# Editing a nanobody against human SUSD2

Target, from human Sushi domain-containing protein 2 (SUSD2): RLASAFGDPHFVTFDGTNFTFNGRGEYVLLEAALTDLRVQARAQPGTMSNGTETRGTGLTAVAVQEGNSDVVEVRLANRTGGLEVLLNQEVLSFTEQSWMDLKGMFLSVAAGDRVSIMLASGAGLEVSVQGPFLSVSVLLPEKFLTHTHGLLGTLNNDPTDDFTLHSGRVLPPGTSPQELFLFGANWTVHNASSL

Starting binder, a 124-residue nanobody: EVQLVESGGGLVQPGGSLRLSCAASGFTFSSYTMSWVRQAPGKGLEWIGRIYSGGSTSYNPSLKSLVTISRDNSKNTLYLQMNSLRAEDTATYYCARGRWTFTSGTLEYTFDYWGQGTTVTVSS

This is the structural model for those sequences.
């Protein structure tokens, strides 16, 4: 099953719910206890060509860990465009070979602007550049059914509970923009993240 | 041509230490997972551990206190440090190249190339 986040930022949940959450900070896209999978993203204003910030935000970095795997961050490259892949704050190089084995995951890059991550569980991420921001897609095997939480929603073939807060409370379909912001803010990463 | 050449084996006293090396050539060493495996006389293969391209390691739990695996990507060399050696650590020690492969919806670790081995004998 596929979920995505892109643009300013627009989210499509695993069950197909669409929403926009224009937050600023770090957020939980996905948590799945089945494999201890965690995906987090940073949302920031973009920089326009005249040097000023955009009014909206978009994703500029995403980080992933599953169980005791290596922790990988993919972020926008600052001044050159494209994407950087980091392990322990060190930028990895794919100039000699376009792929790399890490603990619990397999990385590959295409043309410096698309990064694919395959996790030991069979979960996958694809990260690419979209304008001043990044786009992320998450693919989950069927074994994750009923096991997901976060901004990308619950994977249970029922889109009506995709706006489930950390507490378990469910916001109804047709939720106002202010209530959607409550949902987004509810999934804020509060612990220090080394993104 | 992929080549893996182990060295550093020999005779060592019980309680001693030894560092084995594996020189790699013919491939992009820094991108691959590398492993150590041993075979005691008359016994099957025993996996010691592996080191991933990022430097993280996984060890056979029964050997974890005995061994440390490291790599130097600038020298294309894999290392095995062994401490507090015992007679039962007498074996031929092999380095092996592997990688994660995607099979049936999951990643599996597989070996595709092996070295010739270096023999370690622990005796008084």
């Amino acid at each position: 099953r596929l979920a995505s986040a892109f643009g300013d930022p627009h989210f499509v949940t695993f069950d197909g719910t669409n929403f926009t959450f224009n937050g600023r900070g770090e957020y939980v896209l996905l948590e799945a206890a089945l494999t201890d999978l965690r995906v987090q993203a940073r949302a920031q204003p973009g920089t326009m060509s005249n040097g000023t910030e955009t009014r909206g935000t978009g994703l500029t970095a995403v980080a992933v860990q599953e169980g005791n795997s290596d922790v990988v961050e993919v972020r926008l490259a600052n001044r050159t465009g494209g994407l950087e892949v980091l392990l322990n704050q060190e930028v990895l190089s794919f100039t000699e070979q376009s792929w790399m084995d890490l603990k619990g995951m397999f990385l590959s890059v295409a043309a410096g602007d698309r990064v694919s991550i395959m996790l030991a569980s069979g979960a996958g991420l694809e990260v690419s550049v979209q304008g001043p921001f990044l786009s992320v897609s998450v693919l989950l095997p069927e074994k994750f059914l009923t096991h997901t939480h976060g901004l990308l929603g619950t994977l249970n073939n029922d889109p009506t509970d995709d706006f489930t807060l950390h507490s378990g409370r469910v916001l109804p379909p047709g939720t106002s923009p202010q209530e959607l912001f409550l949902f987004g803010a509810n999934w804020t990463v509060h612990n220090a993240s080394s993104l | 041509e992929v080549q893996l050449v182990e060295s550093g084996g020999g005779l060592v006293q019980p309680g001693g230490s030894l560092r084995l090396s594996c020189a790699a050539s013919g491939f992009t060493f820094s991108s691959y997972t590398m492993s150590w495996v041993r075979q005691a006389p008359g016994k099957g293969l025993e996996w010691i551990g592996r080191i991933y391209s990022g430097g993280s390691t996984s060890y056979n739990p029964s050997l974890k206190s005995l061994v440390t695996i490291s790599r130097d990507n600038s020298k294309n060399t894999l290392y095995l440090q062994m401490n507090s050696l015992r007679a039962e650590d007498t074996a031929t020690y092999y380095c092996a190249r592997g990688r994660w492969t995607f099979t049936s919806g999951t990643l599996e670790y597989t070996f595709d190339y092996w070295g010739q081995g270096t023999t370690v004998t622990v005796s008084s």

The target site includes strand residues W99 to L102, M105, F106, M118 and L119. Loops add charged D70, E96 and K103, along with Q97, G104, A120 and S121.

All structures and binding effects here are computed, not measured. Numbering is sequential along each chain rather than by an antibody scheme, and residues belong to the binder unless marked as the target's. Each design is built on the best so far, the baseline. The first baseline is the starting nanobody, which has no reliable placement on the target.

## 1. T33A, R97K, R99Y

Here T33A in CDR1 is examined with R97K and R99Y in CDR3. Predicted binding remains equally poor. Neither version docks convincingly, leaving no contacts to interpret, and the edits are dropped.

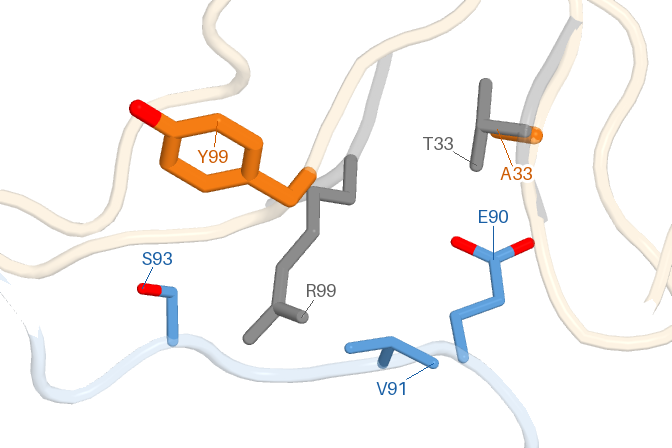
R99Y and T33A with target E90, V91 and S93, the old binder laid onto the new pose (old side chains gray, new orange, target blue). Only one of the repeated predictions is pictured each time, with dashes for its possible hydrogen bonds; the discussion ignores those that don't recur across predictions.

## 2. T33A, R97K, G98T

In the T33A, R97K, G98T variant, the binder's modelled hold is far stronger, and this becomes the baseline. A defined pose appears, with A33 grazing target D101 and CDR3 residues K97 and T98 making no lasting contact. Such sparse contacts do not explain the gain, which may come from loop shape.

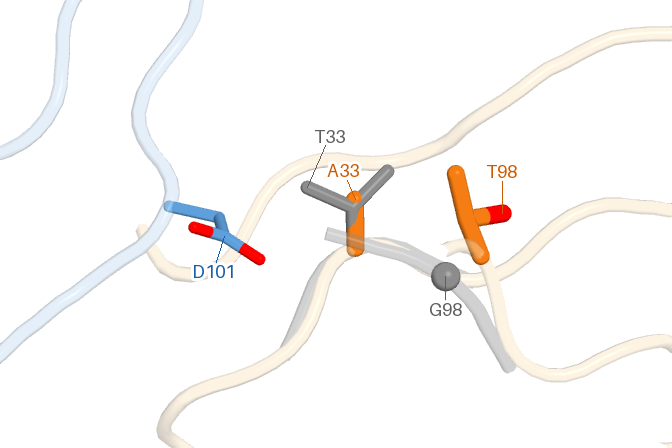
T33A and G98T with target D101.

## 3. S53N

The S53N substitution in CDR2 sharply reduces predicted affinity. S53 lies against target M100 and D101, and its backbone hydrogen-bonds to that of target D101. With asparagine, the pose becomes uncertain. Backbone pairing brings the chains close, so a larger side chain probably lacks room. Serine stays.

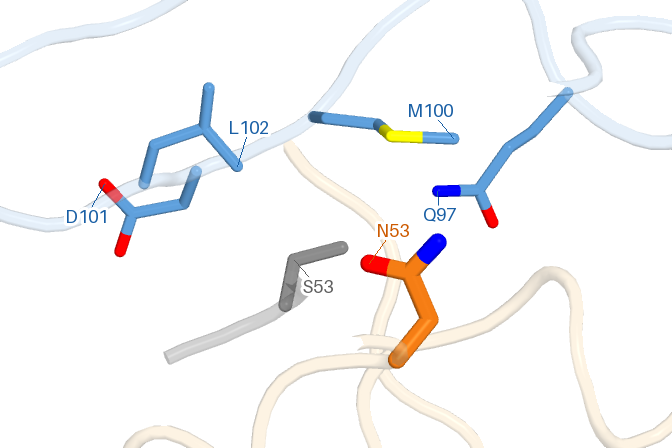
S53N with target Q97, M100, D101 and L102.

## 4. G55R, T98G

Variant G55R with T98G, modelled against the target, shows a gain in affinity and becomes the baseline. R55 in CDR2, like the glycine before it, has no persistent contact, while the restored G98 just reaches target D101.

Elsewhere, W100 gains hydrogen bonds to the backbone of target L102 and M105 and settles against target G104. Packing is lost between S53 and target D101, and between F102 and target G122. Glycine may let CDR3 seat W100 better, though the two edits are not separated.

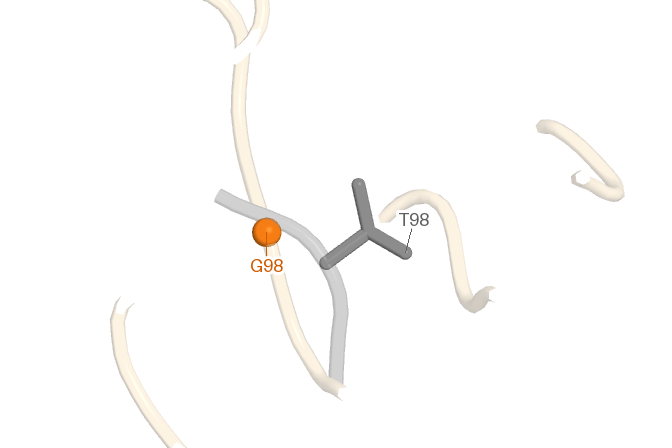
T98G, with no target residue near enough to draw.

## 5. R55G, S56N, S58N

Against the target, R55G, S56N and S58N make for a far worse predicted binder. In the baseline, S56 hydrogen-bonds to target D70 and rests against target K103, which S58 brushes. The variant has no dependable pose. Disturbing S56 is a plausible cause, but the edits come together, and all are discarded.

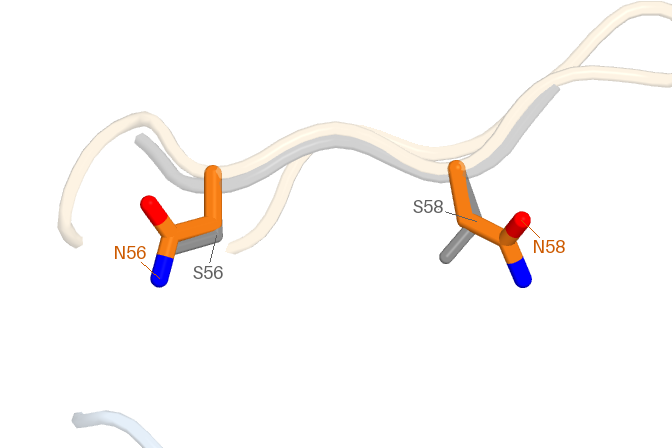
S56N and S58N, the old binder laid onto the new pose, with no target residue near enough to draw.

## 6. S53L, S56Y, W100F

The S53L, S56Y, W100F variant is predicted to bind far less tightly than the baseline. It replaces three interface residues and no longer docks reliably. Leucine may crowd the pairing with target D101, tyrosine cannot put its hydroxyl where serine meets target D70, and phenylalanine lacks tryptophan's hydrogen-bonding ring NH. Any of these could contribute. The baseline stands.

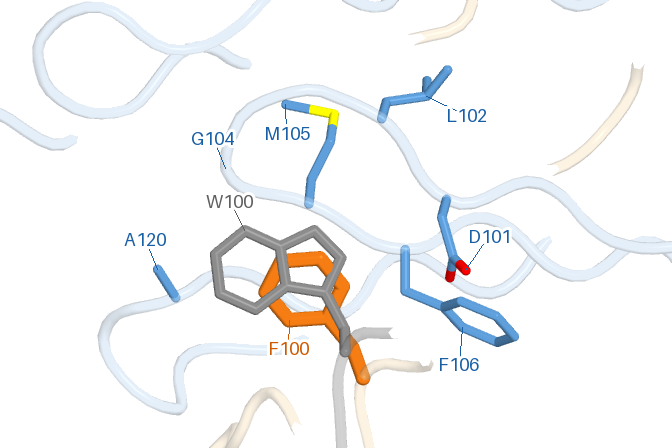
W100F with target D101, L102, G104, M105, F106 and A120.

## 7. Y32W, R55G

Here Y32W in CDR1 is examined with R55G. Computed binding is greatly diminished. Both aromatic residues lean on target W99, and position 55 stays out of steady contact. S53 regains packing with target D101, but W100 loses its hydrogen bond to the target M105 backbone. The larger ring may shift the neighbouring loops. Neither edit is kept.

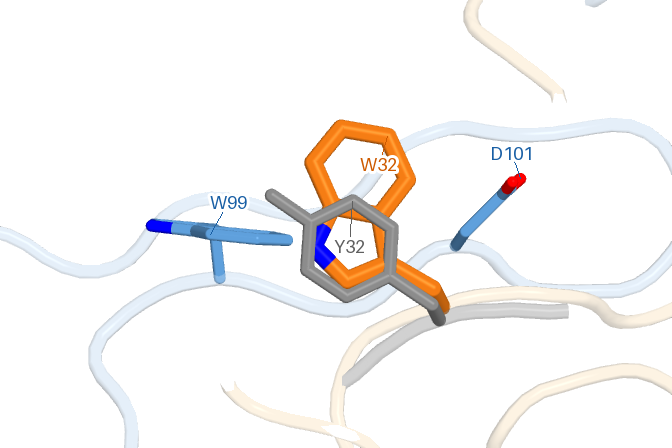
Y32W with target W99 and D101.

## 8. R55G, T106Y

In the R55G, T106Y variant, the binder's predicted hold is about unchanged. T106 in CDR3 sits against target S121, whereas tyrosine only skims target A120, S121, G122 and K143, apparently an even trade. The baseline stays. R55G is tolerated here, which points to Y32W as the likelier problem in design 7.

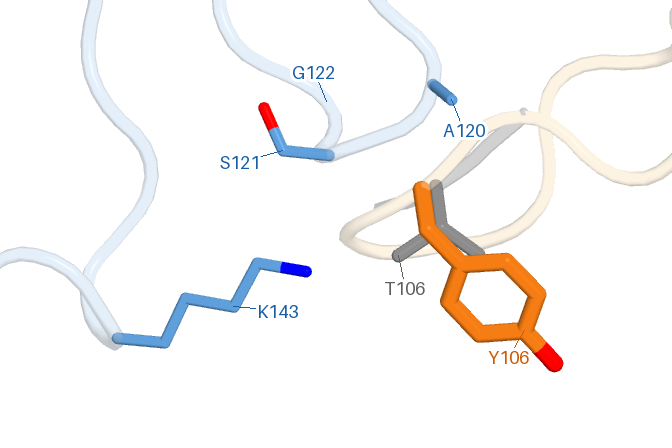
T106Y with target A120, S121, G122 and K143.

## 9. S30R, R55G, S58D, E108K

The S30R, R55G, S58D and E108K substitutions enhance predicted affinity, and all four enter the baseline. In CDR1, S30 hydrogen-bonds to target Q97; the longer R30 lies along target E96 and Q97 and forms a salt bridge with the glutamate. D58 turns a light contact with target K103 into another salt bridge, although T57 loses its backbone hydrogen bond to that lysine.

Positions 55 and 108 have no stable contact before or after. Charge pairing is a reasonable explanation, but no single edit is isolated.

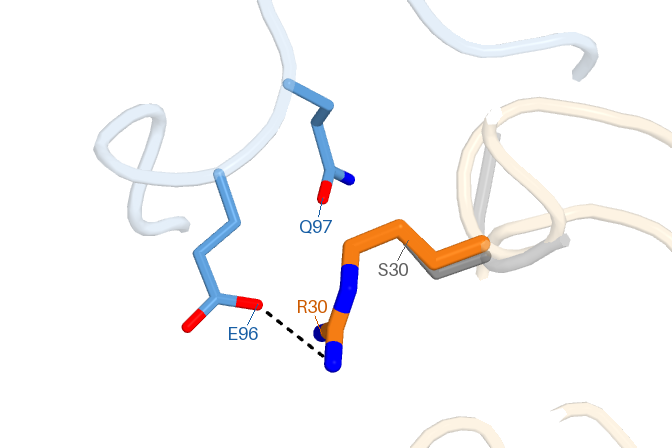
S30R with target E96 and Q97.

## 10. T28K, D58S, K108E

Variant T28K, D58S, K108E shows a slight loss in computed affinity and is set aside. K28 in CDR1, like threonine, only grazes target E96, forming no salt bridge despite its charge. S58 gives up the bridge to target K103, and position 108 remains uninvolved. The lost bridge or the new lysine could account for the dip.

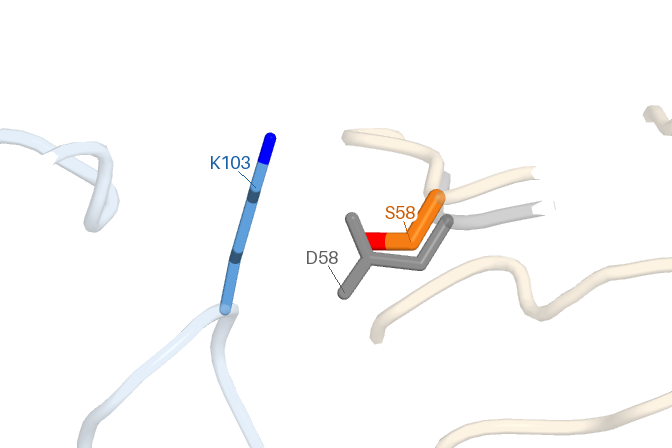
D58S with target K103.

## 11. S53V

Against the target, S53V makes for a far worse binder in the model. The pose that sets S53 against target M100 and pairs it with target D101 is no longer dependable. Polar asparagine and nonpolar valine each fail alone, suggesting that size matters more than polarity here. Serine is retained.

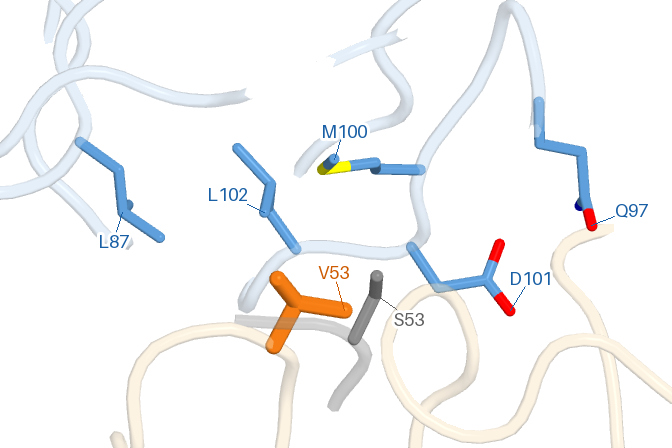
S53V with target L87, Q97, M100, D101 and L102.

## 12. Y32W, L107V

The complex with the Y32W, L107V variant is predicted to be less tight than the baseline's. L107 in CDR3 nestles among target M105, M118, L119 and A120, pairing backbones with the last. The shorter valine keeps only packing with target A120. W32 leaves target W99 for target D101 and F106.

A33 and W100 gain hydrogen bonds to target D101, and S53 gains packing there. However, W100 loses its packing with target D101 and G104 and its bond to target L102. Either edit may be costly, and both are dropped.

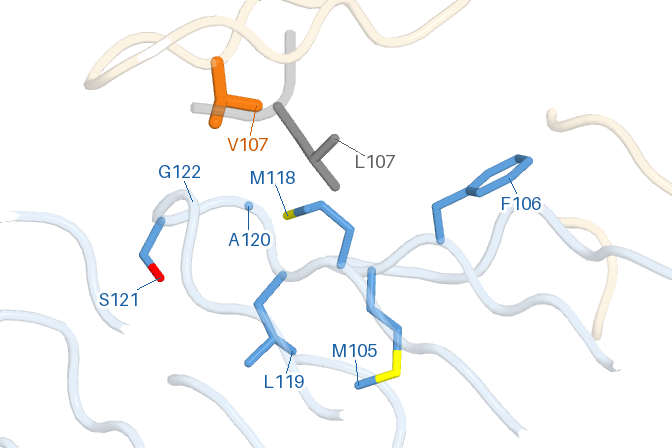
L107V with target M105, F106 and M118 through G122.

## 13. T28Y, D58S, K108E

Here T28Y is examined with D58S and K108E. Predicted binding is diminished, so the baseline holds. Y28 hydrogen-bonds to target E96 and presses against target E96 and Q97, while R30 loses its packing on both, suggesting competition for one patch. The bridge to target K103 and T106's contact with target S121 also go, although T57 recovers its backbone bond to target K103.

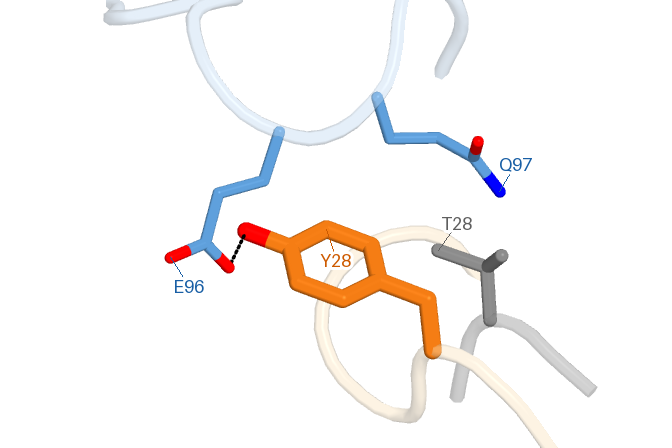
T28Y with target E96 and Q97.

## 14. D58S, K108E, T110A

In the D58S, K108E, T110A variant, the binder's expected hold is essentially unchanged, and the baseline is kept. The bridge to target K103 disappears, W100 adds a backbone hydrogen bond to target D101, and positions 108 and 110 make no lasting contact.

Unless the other changes compensate, that bridge adds little. By inference, S30R is the likelier source of design 9's gain, and the position 28 edits of the losses in designs 10 and 13.

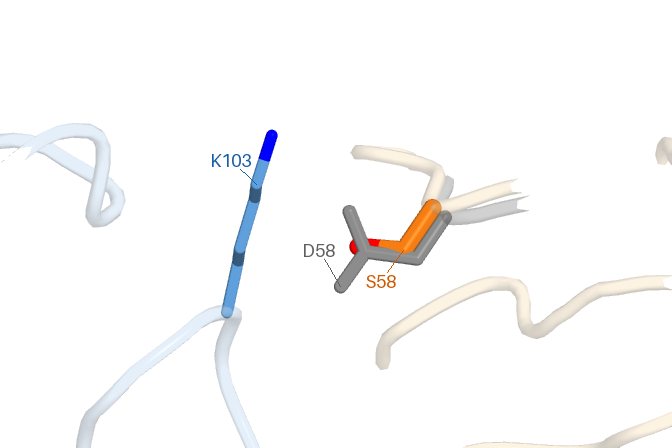
D58S with target K103.

## The resulting binder

The best overall is design 9: EVQLVESGGGLVQPGGSLRLSCAASGFTFRSYAMSWVRQAPGKGLEWIGRIYSGGSTDYNPSLKSLVTISRDNSKNTLYLQMNSLRAEDTATYYCAKGRWTFTSGTLKYTFDYWGQGTTVTVSS

It differs from the start by S30R, T33A, S58D, R97K and E108K, and is predicted to bind far better, with a confidently modelled interface.

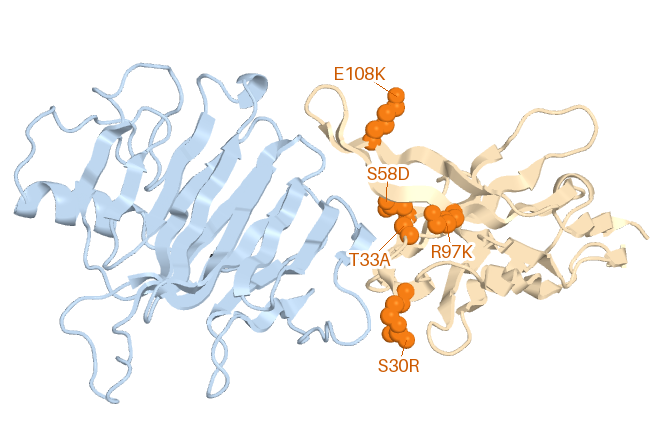
The whole final complex, target pale blue and binder pale orange, with side chains that differ from the start as orange spheres.

## What this target wants

The predictions favor backbone pairing supported by close packing. S31 and S53 both pair with target D101, and position 53 appears to need serine's small size. Y32 covers target W99, Y52 spans target D101 to K103, and S56 offers a small polar partner to target D70.

In CDR3, they favor tryptophan at 100 to bond with the backbone of target L102 and M105, aromatic F102 against target M118, and leucine at 107 on the hydrophobic patch around target M105 and A120. A long, positive side chain at 30 suits target E96, while an acid at 58 seems optional. A33 and K97 accompany every improvement, though contacts do not explain their role.

The predictions argue against enlarging position 53. Less certainly, because the edits come in groups, they also disfavor tryptophan at 32, lysine or tyrosine at 28, and replacing S56, W100 or L107.